The binder covers a compact patch of its target made of two neighbouring elements, an exposed strand and the helix beside it. The target is the host attachment protein from Chloroflexota, possibly only one domain of it, and its sequence is:

Target: MTRNVGLWIDHKNAYLVWLGENRIQVIPSNLTPRVRTGATRIGGLYNQGLDSELGHNDRYQHQLREYYENVIQAIREAERIFVMGPGEAKHEFEKALQKHKDLRGRLLKLEPADKMTQRQLVARVRQFFTQELAA

The binder is a 94-residue minibinder, and it begins as:

Starting binder: MEEQLEELLEAALELLELGESSSDAFVDVDGRRYYLKLEYDEDYDPSDEDSWGIELFVRNMATNKGSYHFGDEDDFTEEGLREFFREWLEEDAR

Folding the sequences together gives this model.
């Protein structure tokens, strides 16, 4: 059976809609909140705080990569993939997806989309694949 | 997995029996905690293919993985809910 998936993704959650199914799968990022400082200083006692901030940012980037890999594993069976999202997560996800040679070419569209209701998400995914399958 | 399935199914059926527009429960089984939420949509339009009257959400509280099941009363039979929970528990276990 051909598997088609649409997803909406941001830095908090990925929502997956498999065509022909009455469900929405939710994959959380589980990101630790980023620690932000207003200053970067070199050569002062501030280095101890800077090292802690760099450790938090490295963990954040690792968690983000892990999040995208979790989503990729969840959609690995899909032959056709439609991706939506409001910000940079969809672009970062696309980059992660392209590192998987077996999945290259399956991403049909990457579309900007603000947060939607579950009904709007399901409707958009169904509409997209209806148009693609009719072509 | 059979024990989790039967406990989740029993809890979901109890939420349906309550008949409230929104209800929830925690389900504890074999050291694992799940969250269930059942909602009825007062604005359900059966002539609209993108409208559904009943929605069930399940979440594993340890992993935060979750899933929504939706539809009408034909999708919320014991058999329909059992199939939903079986599929989701397999996804959650990966």
């Amino acid at each position: 059976m051909t598997r088609n998936v649409g997803l909406w993704i941001d830095h908090k959650n990925a929502y997956l809609v498999w065509l022909g199914e009455n469900r929405i799968q939710v994959i959380p990022s589980n990101l630790t909140p980023r620690v932000r400082t207003g200053a970067t200083r070199i050569g002062g006692l501030y280095n101890q705080g800077l090292d802690s901030e760099l450790g938090h940012n490295d963990r954040y980037q690792h968690q983000l990569r892990e999040y995208y890999e979790n989503v990729i594993q969840a959609i690995r069976e899909a032959e056709r993939i439609f991706v939506m999202g409001p910000g940079e997560a969809k672009h970062e996800f696309e980059k992660a997806l392209q590192k998987h040679k077996d999945l290259r070419g399956r991403l049909l569209k990457l579309e900007p989309a603000d947060k939607m209701t579950q009904r709007q998400l399901v409707a958009r995914v169904r509409q997209f694949f209806t148009q693609e399958l009719a072509a | 997995m059979e024990e989790q399935l039967e406990e989740l199914l029993e809890a979901a059926l109890e939420l349906l029996e309550l008949g409230e527009s929104s209800s929830d429960a925690f389900v504890d089984v074999d050291g694992r905690r799940y969250y269930l939420k059942l909602e009825y949509d007062e604005d359900y339009d059966p002539s609209d293919e993108d409208s559904w009257g009943i929605e069930l959400f399940v979440r594993n509280m340890a992993t935060n993985k979750g899933s929504y099941h939706f539809g009408d009363e034909d999708d919320f039979t014991e058999e329909g809910l059992r199939e939903f929970f079986r599929e989701w528990l397999e996804e959650d276990a990966r």

On the target, the strand runs through R23, I24, Q25, V26 and P28, with E21, N22 and N30 in the loops around it. The helix offers Q118, R119, V122, A123 and R126. The patch is therefore mixed: greasy at I24, V26, P28 and V122, and positively charged at R23, R119 and R126.

The binder meets the target strand with its own strand 4, residues 64 to 70, where G66, Y68 and F70 form backbone-to-backbone hydrogen bonds with V26, I24 and N22. The side chains of Y68 and F70 cover the greasy surface. D41 and W52 reach the target's helix, while E87 and E91, on the binder's helix 2, pair with R23.

Structures and verdicts on binding alike are computed, not measured. Each design below changes the incumbent, the best design so far, and replaces it only if it is predicted to bind better.

## Design 1: S67->W

S67 sits in the binder's strand 4. If this binder is edited by S67->W, it is predicted to bind the target less strongly. The serine side chain hydrogen-bonds to the backbone of the target's I24. Tryptophan gives that up and lies against R23 and Q25 instead. A likely reading is that the new surface contact doesn't repay the lost polar one. The starting binder remains the incumbent.

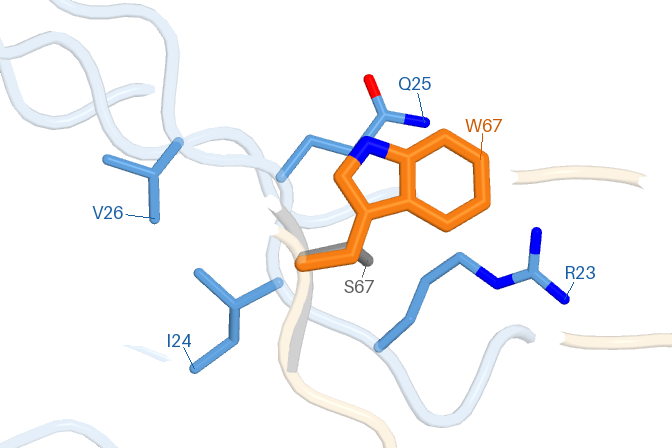
S67->W in close-up, with the old side chain in gray, the new one in orange and the target's R23, I24, Q25 and V26 in blue. Throughout, dashed lines are the polar contacts of just the one model drawn; only those that persist from model to model count as bonds in the text.

## Design 2: E55->L and T63->Y

This design pairs a substitution in strand 3 with one in the loop before strand 4. The way I see it, E55->L with T63->Y is a heavy loss for binding, as far as the prediction goes. In the incumbent, E55 lies loosely near the target's Q118 and R119, and the backbone of T63 hydrogen-bonds to N30. With both changes, the model can't settle on a reliable placement, so the new contacts can't be read. Leucine does remove a negative charge near the positive R119, which may contribute, but the pair can't be separated. The incumbent stays.

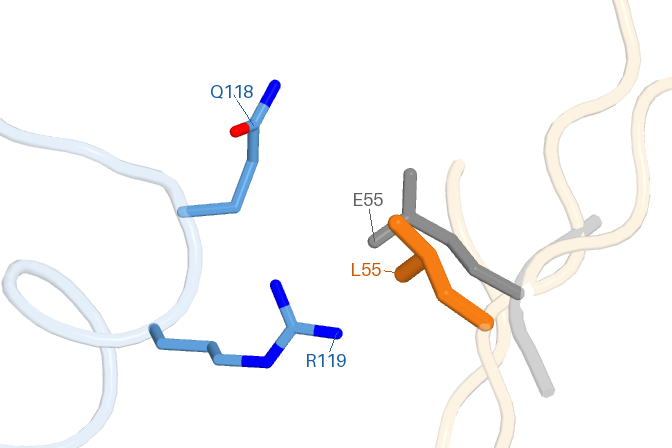
E55->L in close-up, with the target's Q118 and R119.

## Design 3: F70->Y and E91->T

F70 is in strand 4 and E91 in helix 2. Put simply, F70->Y with E91->T is predicted to make this binder stick to the target just as before. Tyrosine keeps phenylalanine's contacts with N22, R23, I24 and V122, and its side chain adds a hydrogen bond to the backbone of E21. Threonine, being uncharged, loses E91's salt bridge with R23, and D41 no longer rests against R119. Gains and losses may cancel, though the two substitutions aren't tested apart. The incumbent doesn't change.

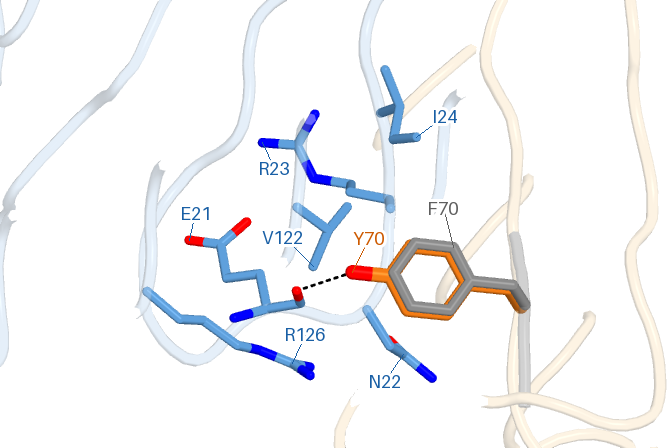
F70->Y in close-up, with the target's E21, N22, R23, I24, V122 and R126.

## Design 4: H69->L

H69 lies in strand 4, between Y68 and F70. If this binder is edited by H69->L, it is predicted to bind the target far more strongly. That is surprising from the contacts alone: the histidine side chain hydrogen-bonds to the backbone of N22, while leucine only grazes that residue. The backbone of F70 does gain another hydrogen bond to N22, but this seems too little to explain so large a change. The contacts leave the cause open. L69 is carried forward in the new incumbent.

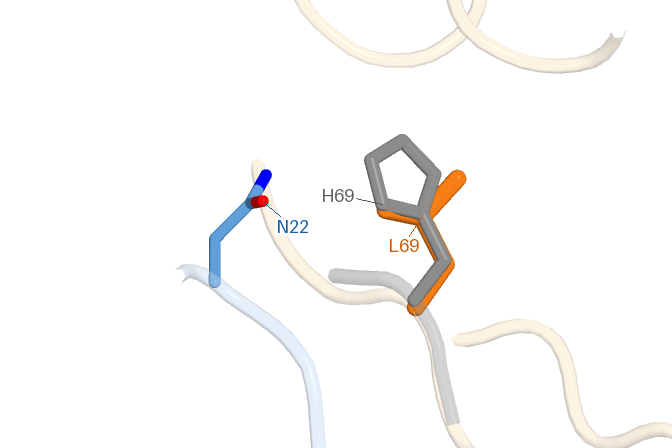
H69->L in close-up, with the target's N22.

## Design 5: F84->D and E87->M

Both positions are in helix 2, near the target's R23. The way I see it, F84->D with E87->M is a severe loss for predicted binding. In the incumbent, F84 touches R23 only lightly, while E87 forms a salt bridge with it. The edited complex has no dependable modelled arrangement. Methionine can't replace the charge pairing of E87, which may be part of the problem, but the result belongs to the two substitutions together. The incumbent keeps F84 and E87.

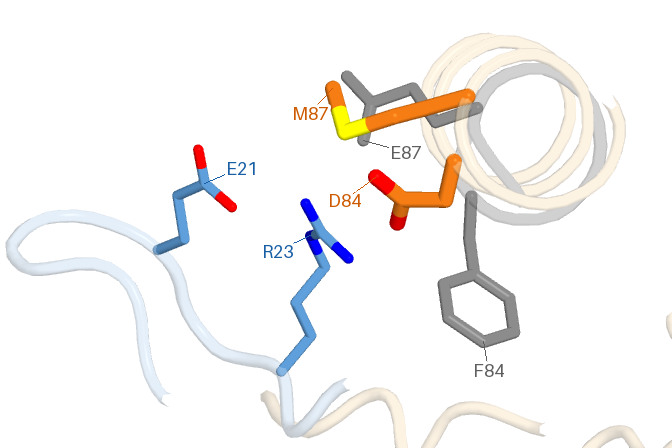
F84->D and E87->M in close-up, with the target's E21 and R23.

## Design 6: N64->Y and G66->I

These substitutions fall at the start of strand 4. Put simply, N64->Y with G66->I is predicted to make this binder stick to the target much less tightly. N64 rests against P28 and hydrogen-bonds to N30, and the backbone of G66 pairs with that of V26. The model loses confidence in the docking once both change. Isoleucine brings considerable bulk to a place where glycine has no side chain, so crowding is a reasonable suspicion, but tyrosine at 64 could matter too. The incumbent is unchanged.

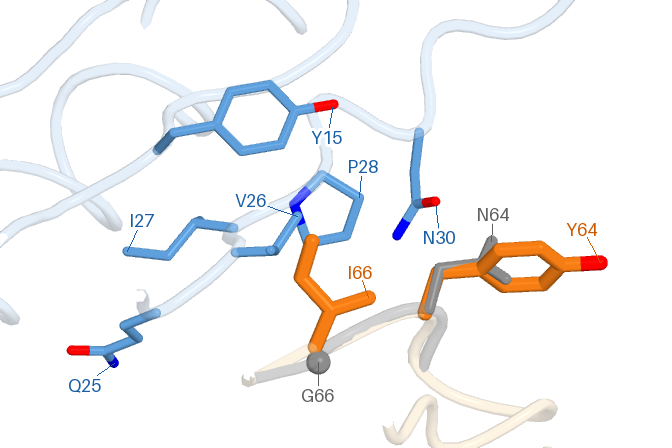
N64->Y and G66->I laid onto the earlier design's pose, with the target's Y15, Q25, V26, I27, P28 and N30.

## Design 7: G66->A

Here position 66 changes alone, and to a much smaller residue. If this binder is edited by G66->A, it is predicted to bind the target about as strongly as before. The backbone pairing with V26 survives, and the new methyl group touches V26 as well. Alanine is probably small enough to fit without disturbing the strand, but the extra contact brings no clear predicted benefit. The incumbent keeps G66.

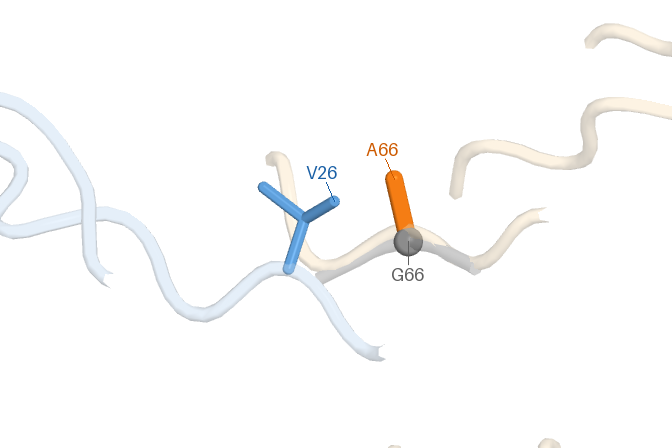
G66->A in close-up, with the target's V26.

## Design 8: L69->R and F70->M

Two neighbours in strand 4 change together. The way I see it, L69->R with F70->M is a large loss for binding, by prediction. L69 only skims N22, but F70 is a major contact: its side chain covers N22, R23, I24 and V122, and its backbone hydrogen-bonds to N22. No trustworthy complex emerges from the model. Methionine is greasy but lacks the aromatic ring, and arginine adds a positive charge, so either could be at fault. The incumbent retains L69 and F70.

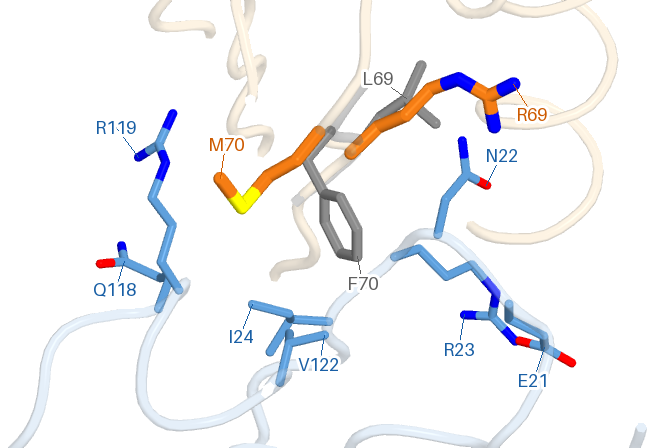
L69->R and F70->M laid onto the earlier design's pose, with the target's E21, N22, R23, I24, Q118, R119 and V122.

## Design 9: Y68->H

Y68 is at the middle of the strand 4 contact. Put simply, Y68->H is predicted to make this binder stick to the target far less tightly. The tyrosine lies against I24, V26 and Q118 and also hydrogen-bonds to Q118, while its backbone pairs with I24. With histidine, the binder's position becomes uncertain. Histidine is smaller and more polar, so it probably covers the greasy I24 and V26 less well. The incumbent keeps Y68.

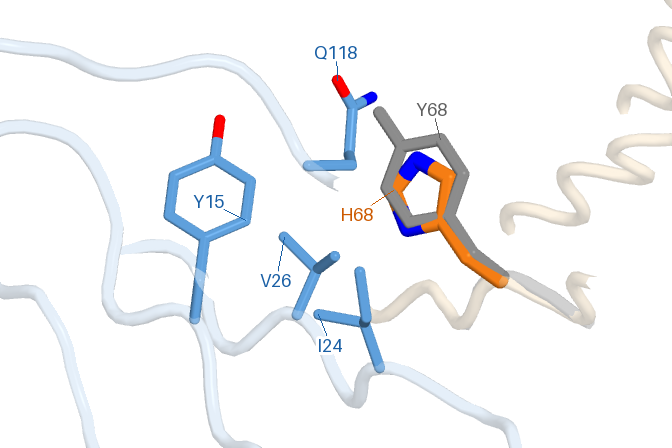
Y68->H laid onto the earlier design's pose, with the target's Y15, I24, V26 and Q118.

## Design 10: D50->R and Y68->L

This design changes a loop residue facing the target's helix and returns to position 68. If this binder is edited by D50->R with Y68->L, it is predicted to bind the target far less strongly. R50 still touches A123 but loses D50's salt bridge with R126, as expected when a positive charge replaces a negative one. L68 keeps the backbone pairing and the contact with I24, but loses V26 and Q118. The backbone of E49 also gives up a hydrogen bond to R126. Losses arise at both sites, so neither takes all the blame. The incumbent stands.

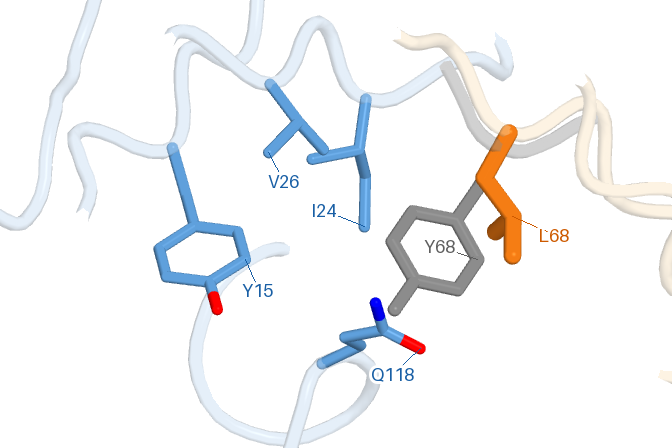
Y68->L in close-up, with the target's Y15, I24, V26 and Q118.

## Design 11: D74->E

D74 is in a loop after strand 4. The way I see it, D74->E is a non-event for binding, according to the prediction. Neither the aspartate nor the glutamate makes a steady contact with the target, and both carry the same negative charge. Little change is what one would expect. The incumbent keeps D74.

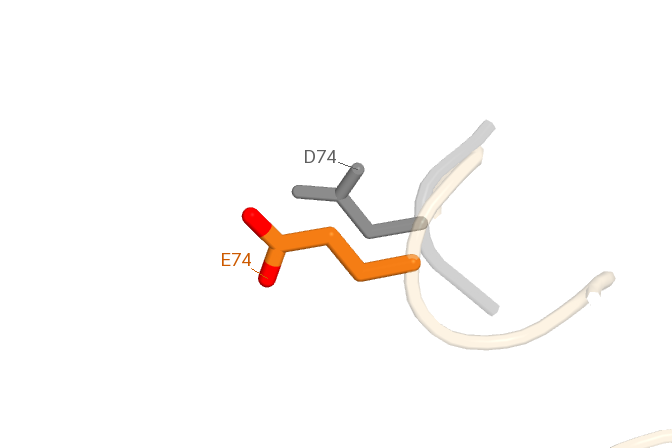
D74->E in close-up, with no target residue near enough to be drawn.

## Design 12: G66->A and E87->Q

G66->A returns, now joined by a substitution in helix 2. Put simply, G66->A with E87->Q is predicted to make this binder stick to the target more tightly. A66 again keeps its backbone pairing and touches V26. Q87 exchanges the salt bridge with R23 for a hydrogen bond and side-chain contact, and E91 now also reaches Q25. Since G66->A alone makes little difference in this same incumbent, the gain seems to depend on E87->Q, alone or in combination. Why glutamine should beat a salt bridge isn't clear from the contacts. The new incumbent carries A66, L69 and Q87.

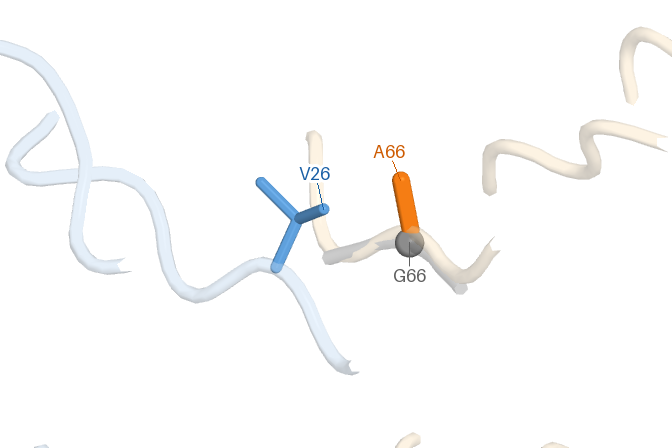
G66->A in close-up, with the target's V26.

## Design 13: E55->Y and F70->E

One substitution is in strand 3, the other in strand 4. If this binder is edited by E55->Y with F70->E, it is predicted to bind the target far less strongly. E55 sits loosely by Q118 and R119, while F70 covers N22, R23, I24 and V122. The altered complex can't be modelled with confidence. Glutamate places a charge where an aromatic ring meets I24 and V122, a likely handicap, though E55->Y may add to it. The incumbent stays.

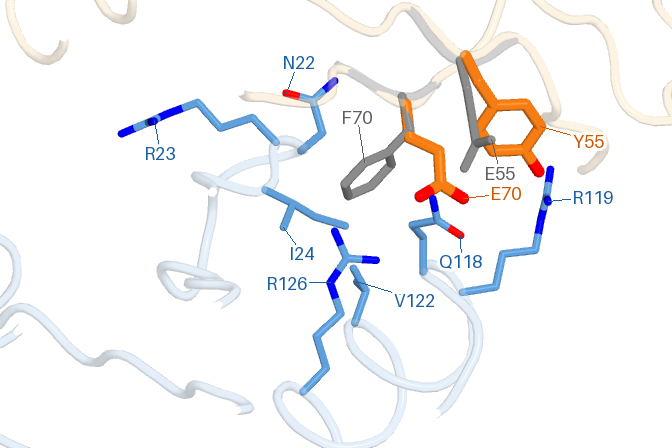
E55->Y and F70->E laid onto the earlier design's pose, with the target's N22, R23, I24, Q118, R119, V122 and R126.

## Design 14: F70->P

Now position 70 changes by itself. The way I see it, F70->P is a major loss for predicted binding. The incumbent's F70 combines broad side-chain contact with backbone hydrogen bonds to N22. Proline has no backbone N-H to offer a hydrogen bond and a much smaller side chain, so both roles probably suffer. The model finds no convincing placement to show what remains. F70 stays in the incumbent.

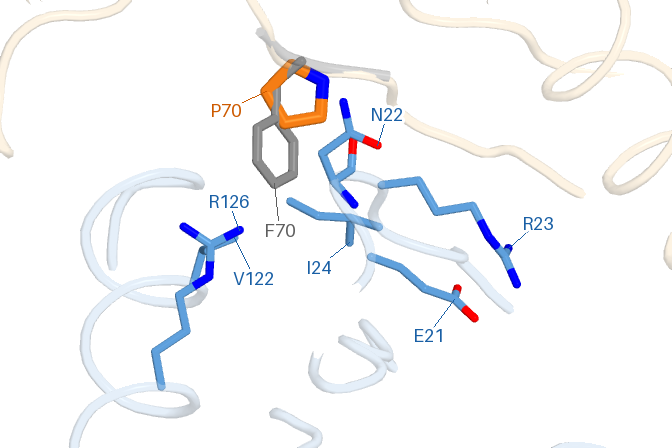
F70->P laid onto the earlier design's pose, with the target's E21, N22, R23, I24, V122 and R126.

## Design 15: F84->L

F84, in helix 2, also changes alone. Put simply, F84->L is predicted to make this binder stick to the target less tightly. F84's light touch on R23 disappears. Elsewhere, L69 gains R23 and F70 gains Q118, but F70 loses V122, the backbone of W52 loses its hydrogen bond to R119, and D75 loses one to N22. Leucine is smaller and not aromatic, so it may support the surrounding interface less well. The incumbent keeps F84.

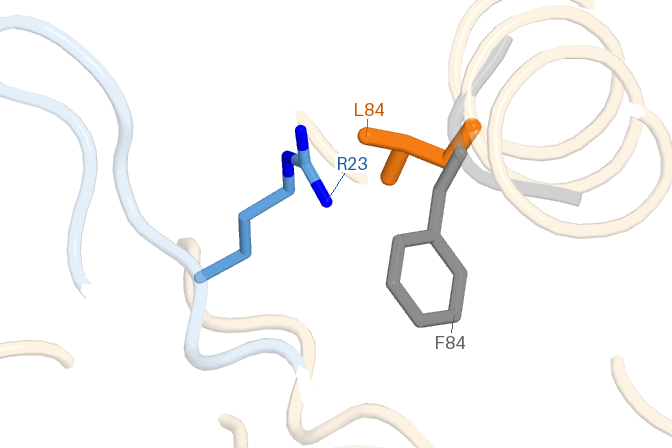
F84->L in close-up, with the target's R23.

## Design 16: F70->N

Position 70 receives a small polar residue. If this binder is edited by F70->N, it is predicted to bind the target much less strongly. Phenylalanine's contacts with N22, R23, I24 and V122 are at stake, and no firm modelled pose replaces them. Asparagine probably offers too little greasy surface for I24 and V122. The incumbent again keeps F70.

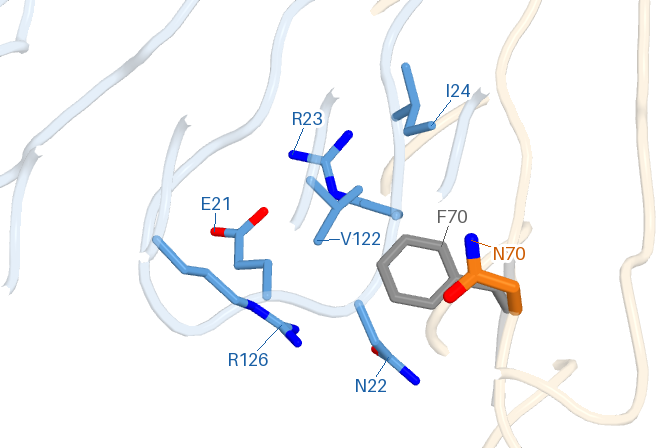
F70->N laid onto the earlier design's pose, with the target's E21, N22, R23, I24, V122 and R126.

## Design 17: K65->V

K65 sits in strand 4, beside the target's P28. The way I see it, K65->V is a gain for binding, again as a prediction. Both lysine and valine rest against P28, so the list of contacts doesn't change. Valine is compact and greasy, which may suit proline better than a charged lysine does. V65 joins A66, L69 and Q87 in the incumbent.

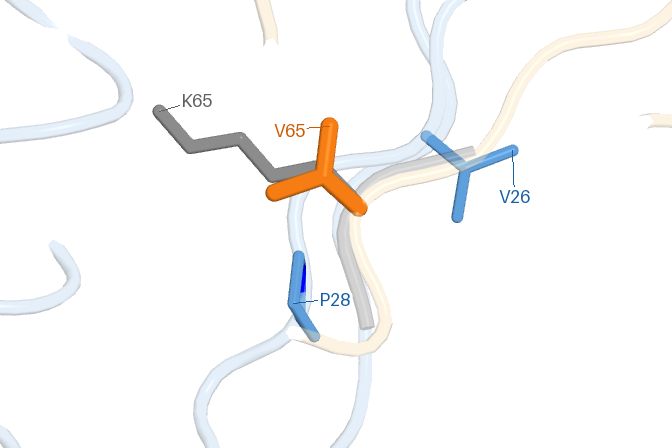
K65->V in close-up, with the target's V26 and P28.

## The final binder and what this target wants

The last incumbent is the best design overall, predicted to bind far better than the start. It differs by K65->V, G66->A, H69->L and E87->Q.

Final binder: MEEQLEELLEAALELLELGESSSDAFVDVDGRRYYLKLEYDEDYDPSDEDSWGIELFVRNMATNVASYLFGDEDDFTEEGLREFFRQWLEEDAR

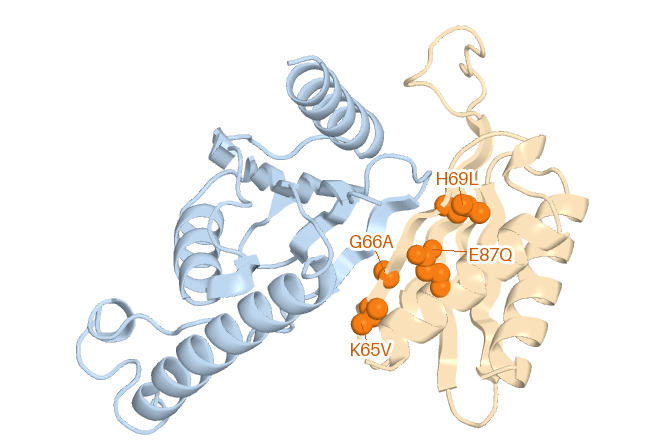
The whole final complex, with the target in pale blue, the binder in pale orange and the side chains that differ from the start as orange spheres.

The predictions favor a binder strand that pairs with the target's N22, I24 and V26 while large aromatic side chains cover the greasy surface. Position 70 wants such a ring: phenylalanine serves well, tyrosine is tolerated alongside E91->T, and proline or asparagine alone is very costly. Methionine and glutamate also fail there, though each comes with a second substitution. Position 68 favors tyrosine; histidine alone fares far worse, and leucine does too when paired with D50->R.

Around these anchors, the needs are more modest. Position 65 favors greasy valine against P28, and position 67 favors serine over bulky tryptophan. Position 66 accepts alanine, while isoleucine is suspect but tested only with N64->Y. Leucine is strongly favored over histidine at 69, for reasons the contacts don't reveal.

On helix 2, F84 is worth keeping, and glutamine at 87 looks favorable beside R23, with E91 still supplying a negative partner. Acidic residues also suit the target's positive helix: D41 and E55 both pair with R119 in the final model. The evidence at 50 and 55 is less certain, because those positions change only in pairs. Above all, the predictions advise against trading the central aromatics for small or polar residues.